Engineer: The target is the phosphonate C-P lyase system protein PhnG from Bacillaceae: MEQTLRSEVLAEAPLEELVQWVGQIEEVAEVTVMKKPELGLVMMRVKESVEEQMFNLGELLITECTVSVDGDLGFSAILGQHEQKGKALAIIDAVLHSPSIKWVDIKIEIEKWLEVKRHQQEFEKKKQFVMMNRTKVNFDVMDE

The starting nanobody, numbered sequentially along its chain, is: EVQLVESGGGLVQAGGSLRLSCVASGITISSNAFAWYRQPPGNERDWVATIIPLFKFYADSVKGRFTVSRDNAKNTLYLQMNSLEPEDTATYYCWDDDNDIWGQGTLVTVSS

Analyst: However plausible, all structures and binding effects here are computed, not measured.

Engineer: What comes of swapping W to Y at position 95 and D to I at position 97, in the binder's CDR3?

Analyst: Predicted affinity decreases. Y95 keeps the target's H119 but loses V116, while I97 escapes the like charge of target E115 but gives up a hydrogen bond to H119. Either loss might matter. The starting design remains the template.

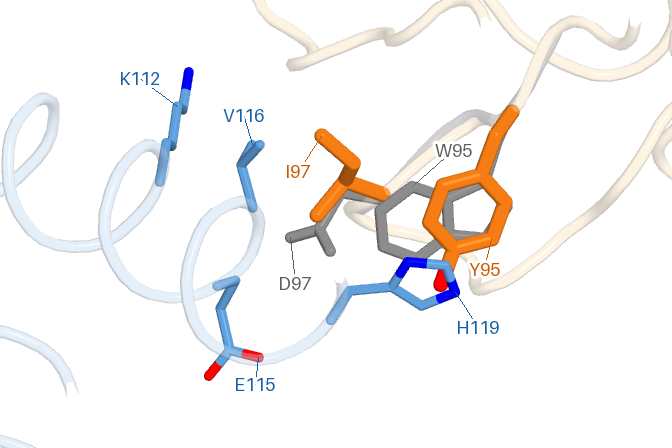
W to Y at position 95 and D to I at position 97, old side chains gray and new orange, with target K112, E115, V116 and H119 in blue. The close-ups each come from a single predicted structure, whose polar contacts are dashed; only those that persist from model to model count as bonds in the text.

Engineer: And A to T at position 33 in CDR1, with F to V at position 55 in CDR2?

Analyst: That mutant is computed to be unfavorable. T33 touches target V116 instead of K112, and the smaller V55 keeps target Q20 and W21 but loses Q24. The binder's D98 also loses its salt bridge to K112, so the cost may be shared.

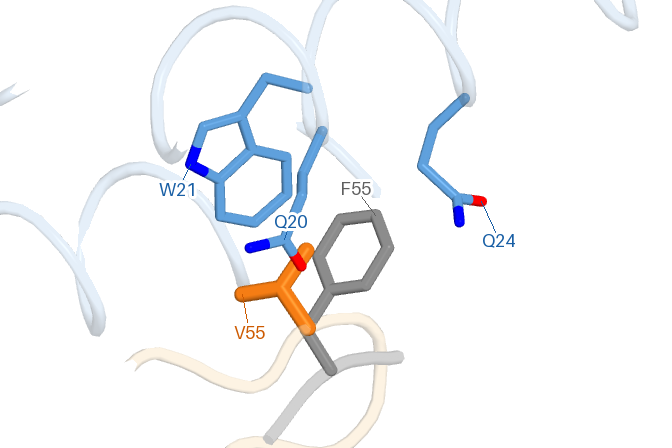
F to V at position 55, with target Q20, W21 and Q24.

Engineer: What about I to M at position 52 and P to K at position 53, in CDR2?

Analyst: Predicted affinity increases, and this mutant becomes the template. M52 keeps isoleucine's contacts with target W21 and E109 and adds K112 and W113. K53 only grazes E109, where proline packed. Methionine's flexible reach seems a likelier explanation than charge pairing, though the swaps are not separated.

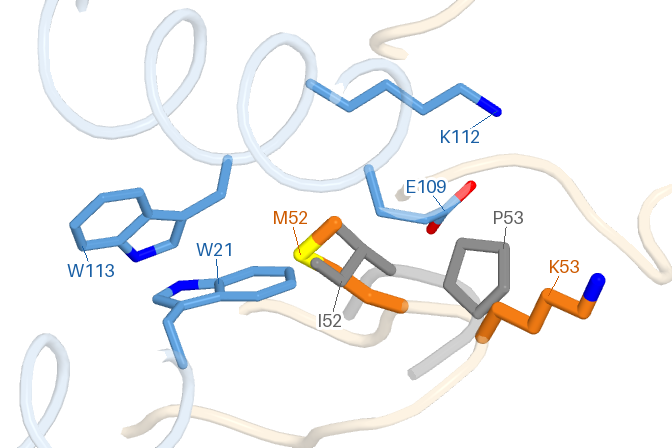
I to M at position 52 and P to K at position 53, with target W21, E109, K112 and W113.

Engineer: How do W to L at position 95 and D to V at position 98 fare?

Analyst: Predicted affinity is about unchanged, so the template stays. L95 keeps target H119 but loses E115 and V116. V98 still lies against target K112, without aspartate's salt bridge. Those lost CDR3 contacts appear dispensable here.

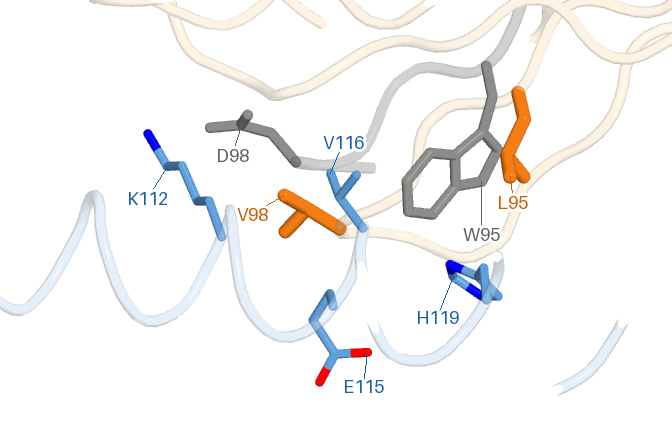
W to L at position 95 and D to V at position 98, with target K112, E115, V116 and H119.

Engineer: And F to I at position 55 with F to M at position 57?

Analyst: This CDR2 pair is computed to be favorable and joins the template. I55 keeps target Q20 and W21 and trades Q24 for W113, while M57 keeps target E17 and W113 but leaves W21. The binder shifts, its framework E44 gaining a salt bridge to target R134 and its R45 a backbone hydrogen bond to target K127. Replacing rigid rings with slimmer hydrophobic chains may let it settle better against the helices.

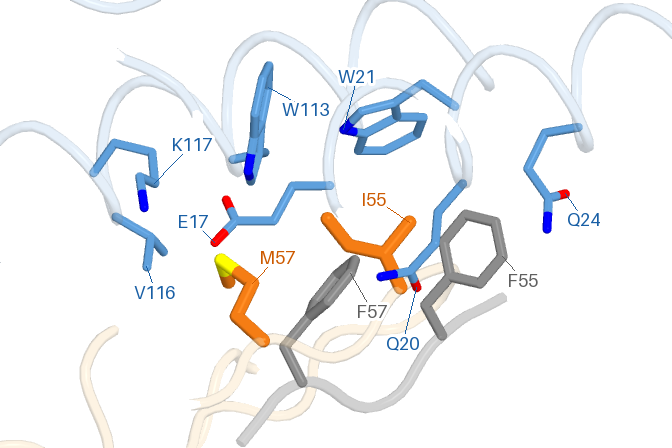
F to I at position 55 and F to M at position 57, with target E17, Q20, W21, Q24 and W113.

Engineer: What of S to D at position 31 and D to F at position 97?

Analyst: They are computed to be neutral and are not kept. Binder residue 31 still hydrogen-bonds to target K112 through its backbone, which needs no particular side chain. F97 replaces a hydrogen bond to target H119 with packing across E115, V116 and H119, while the binder's M52 loses V116. It looks like an even trade.

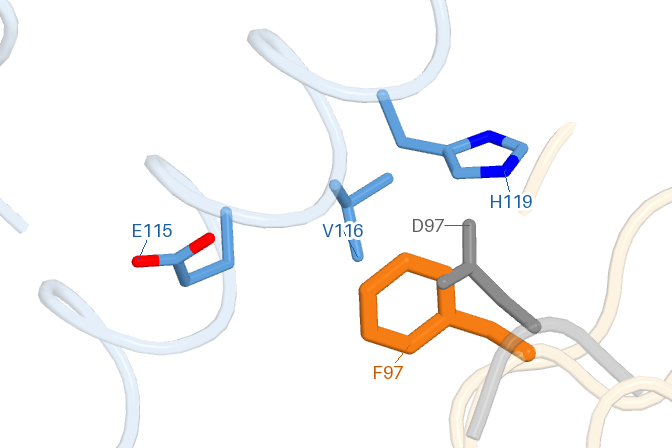
D to F at position 97, with target E115, V116 and H119.

Engineer: And I to T at position 55 with D to E at position 98?

Analyst: Predicted affinity decreases sharply. In the template, I55 sits against target Q20, W21 and W113, and D98 pairs with target K112. The mutant cannot be placed reliably, so its contacts are unknown. Polar threonine may suit the tryptophans poorly, but that is conjecture.

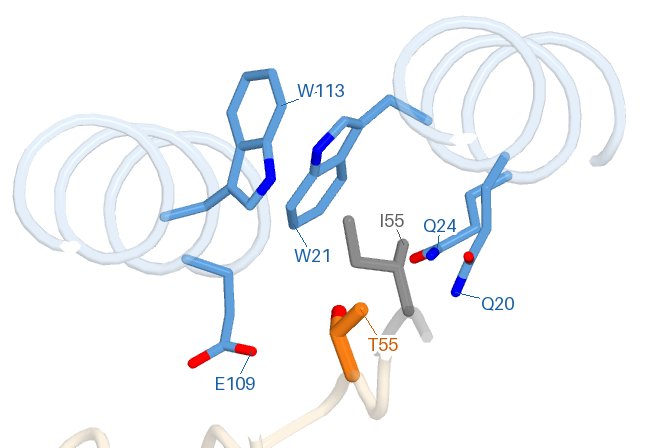
I to T at position 55, with target Q20, W21 and W113.

Engineer: What follows from D to F at position 97 with N to S at position 99?

Analyst: Predicted affinity holds level. F97 again exchanges its hydrogen bond for broader packing, and neither asparagine nor serine at binder position 99 touches the target consistently.

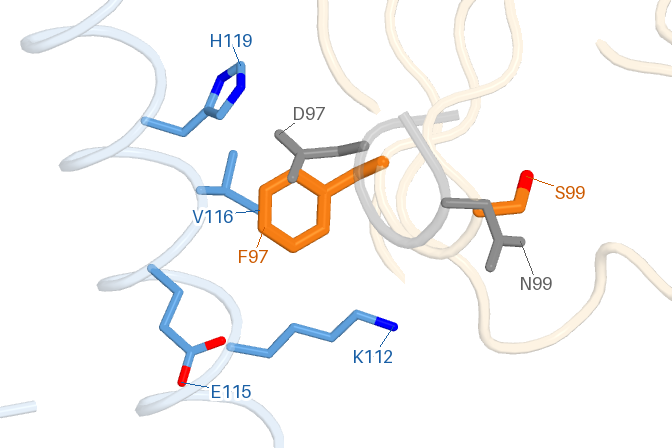
D to F at position 97 and N to S at position 99, with target K112, E115, V116 and H119.

Engineer: And T to S at position 28 with D to F at position 97?

Analyst: The pair is computed to be neutral. Position 28 in CDR1 has no lasting target contact before or after, and F97 makes the same trade at target H119.

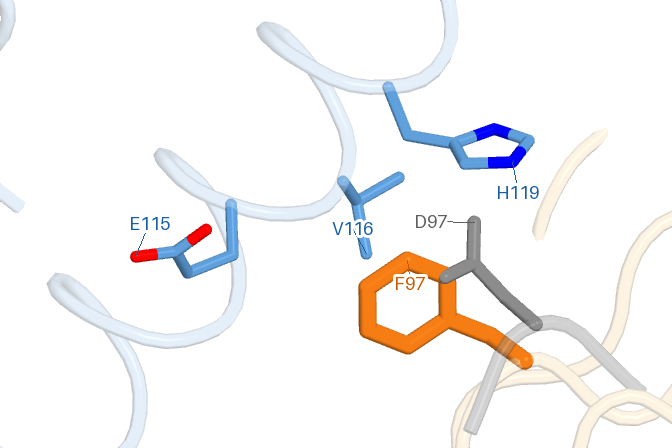
D to F at position 97, beside target E115, V116 and H119.

Engineer: How about D to F at position 97 with D to E at position 98?

Analyst: There is no real change in predicted affinity. F97 behaves as before, and the longer E98 keeps the salt bridge to target K112 while also packing against it. Glutamate's acceptability here suggests that T55 is the main liability in the earlier mutant carrying both.

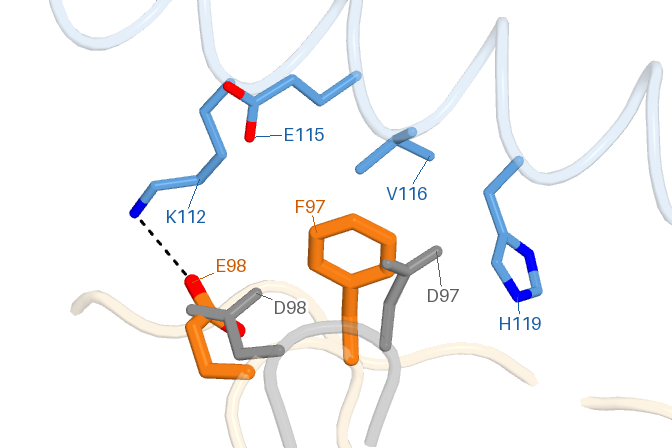
D to F at position 97 and D to E at position 98, with target K112, E115, V116 and H119.

Engineer: And S to R at position 30 with D to F at position 97?

Analyst: Predicted affinity stays about the same. Like serine, R30 in CDR1 finds no stable partner on the target despite its charge, and F97 repeats its packing.

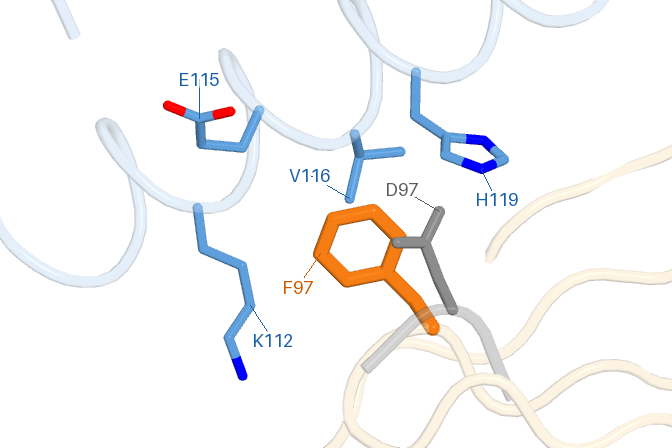
D to F at position 97, with target K112, E115, V116 and H119.

Engineer: What do L to V at position 54 and I to P at position 55 do?

Analyst: Together they are computed to be unfavorable. L54 rests against target W21, Q24 and E109, with a backbone hydrogen bond to Q24. The shorter V54 loses E109 and that bond, and P55 keeps target W21 and W113 but loses Q20. Reduced reach and proline's backbone restriction may both disturb CDR2.

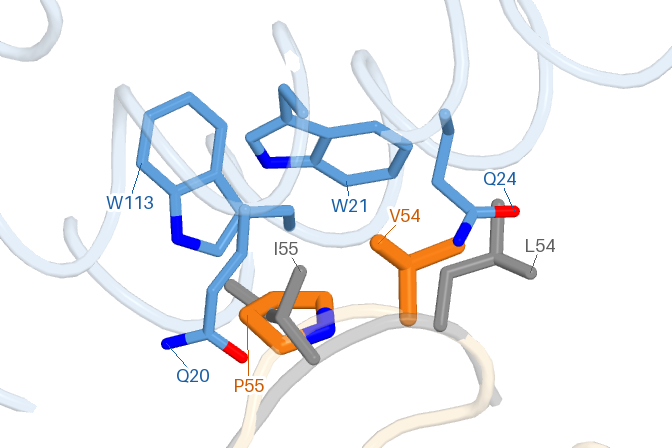
L to V at position 54 and I to P at position 55, the old binder overlaid on the new pose, with target Q20, W21, Q24 and W113.

Engineer: And I to V at position 29 with D to F at position 97?

Analyst: This mutant is computed to be neutral, leaving the template as it is. Neither residue at binder position 29 steadily meets the target, and F97 again gains target E115 and V116 as M52 loses V116.

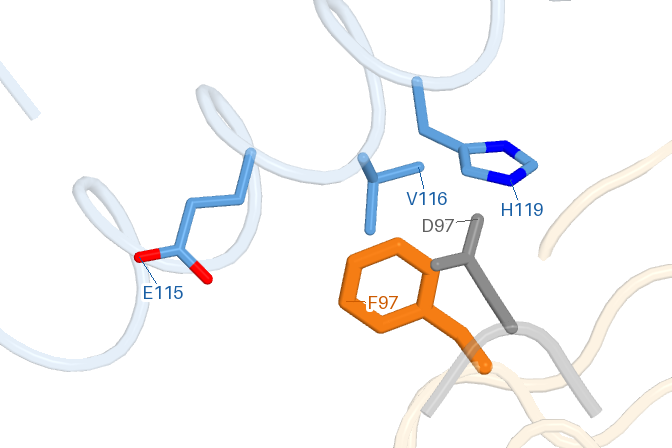
D to F at position 97, near target E115, V116 and H119.

Engineer: What about N to E at position 32 with I to W at position 55?

Analyst: Predicted affinity decreases greatly. Binder residue 32 only brushes target K112 either way. W55 keeps target Q20 and W21 but meets E17 instead of W113, and its neighbor L54 loses W21 and the hydrogen bond to target Q24. The bulky ring plausibly displaces the loop, though E32's charge could contribute.

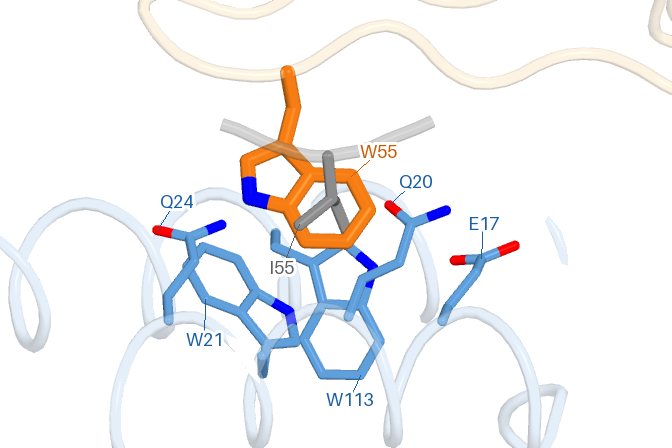
I to W at position 55, with target E17, Q20, W21, Q24 and W113.

Engineer: And L to G at position 54 with D to E at position 98?

Analyst: The combination is computed to be unfavorable. G54 preserves the backbone bond to target Q24 but has no side chain to cover W21, Q24 and E109. E98 this time scarcely reaches target K112, losing the salt bridge. Since other mutants tolerate swaps at 98, the missing leucine is the likelier cause.

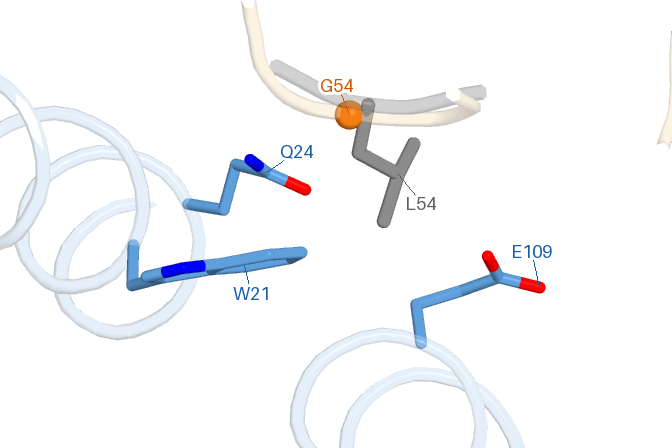
L to G at position 54, with target W21, Q24 and E109.

Engineer: How do M to F at position 52 and L to V at position 54 fare?

Analyst: They are computed to be strongly unfavorable. F52 keeps target K112 and W113, gains W21 and E109, and loses V116. V54 gives up leucine's packing and merely skims target Q20 and Q24, while the binder's I55 loses W113. A rigid ring may gain contacts at its neighbors' expense, compounding the shortening at 54.

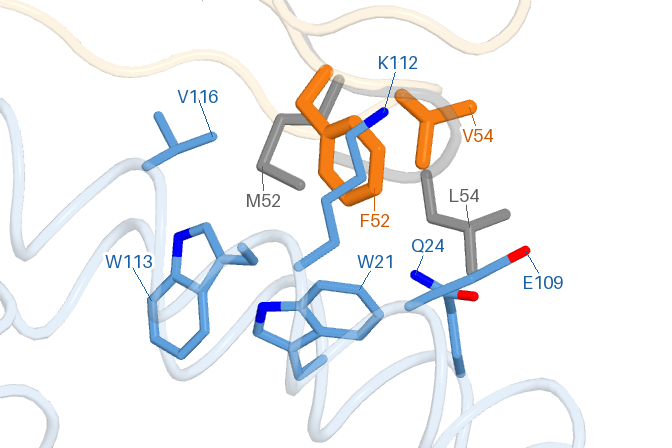
M to F at position 52 and L to V at position 54, with target W21, Q24, E109, K112, W113 and V116.

Engineer: And M to V at position 52 with K to E at position 53?

Analyst: Predicted affinity decreases steeply, and no trustworthy pose emerges to explain it. Valine may be too short to span target K112, W113 and V116 as methionine does, and E53 could repel target E109, which K53 lies against in the template.

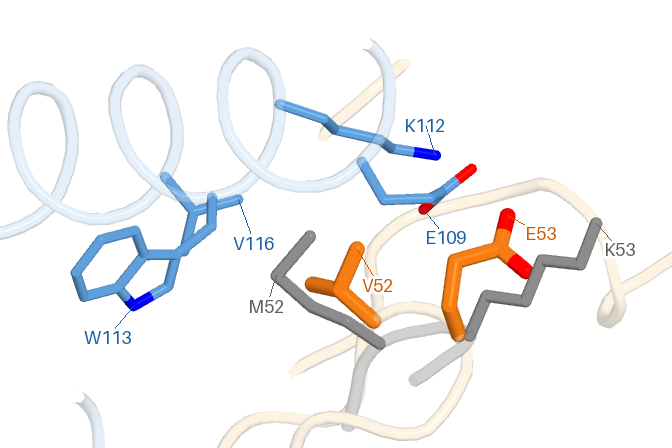
M to V at position 52 and K to E at position 53, overlaid on the template's pose, with target E109, K112, W113 and V116.

Engineer: Which design is best overall?

Analyst: The template carrying M52, K53, I55 and M57, whose predicted affinity increases greatly over the start: EVQLVESGGGLVQAGGSLRLSCVASGITISSNAFAWYRQPPGNERDWVATIMKLIKMYADSVKGRFTVSRDNAKNTLYLQMNSLEPEDTATYYCWDDDNDIWGQGTLVTVSS

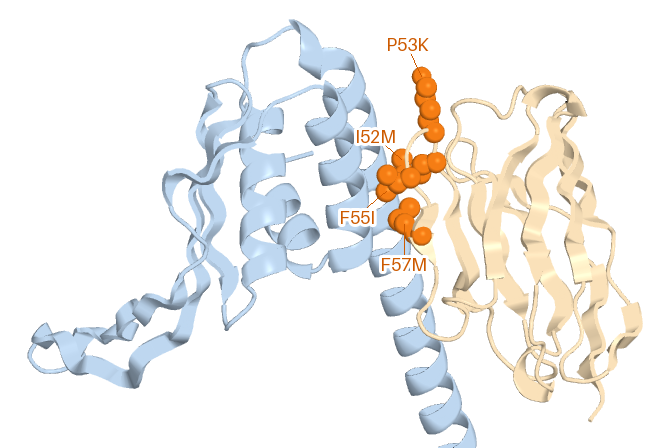
The whole final complex, target pale blue and binder pale orange, with side chains that differ from the start as orange spheres.

Engineer: So what does this target want from a binder?

Analyst: The predictions favor medium-sized, nonaromatic hydrophobic side chains in CDR2, around the target's W21 and W113: flexible methionines at 52 and 57, leucine at 54 and isoleucine at 55, with lysine at 53 beside target E109. Because the swaps come in pairs, each individual preference is an inference.

In the confidently modelled complex, the framework adds support. Binder Y37 and R45 lie against target F123, and binder E44, D46 and K63 form salt bridges with target R134, K127 and E16, respectively. CDR3 tolerates several swaps, though not Y95 with I97, and the mutants touching positions 28 to 31 bring no predicted gain.

The predictions argue against shortening binder position 54, against a smaller, polar or very bulky residue or proline at 55, and against pairing F52 with V54 or V52 with E53.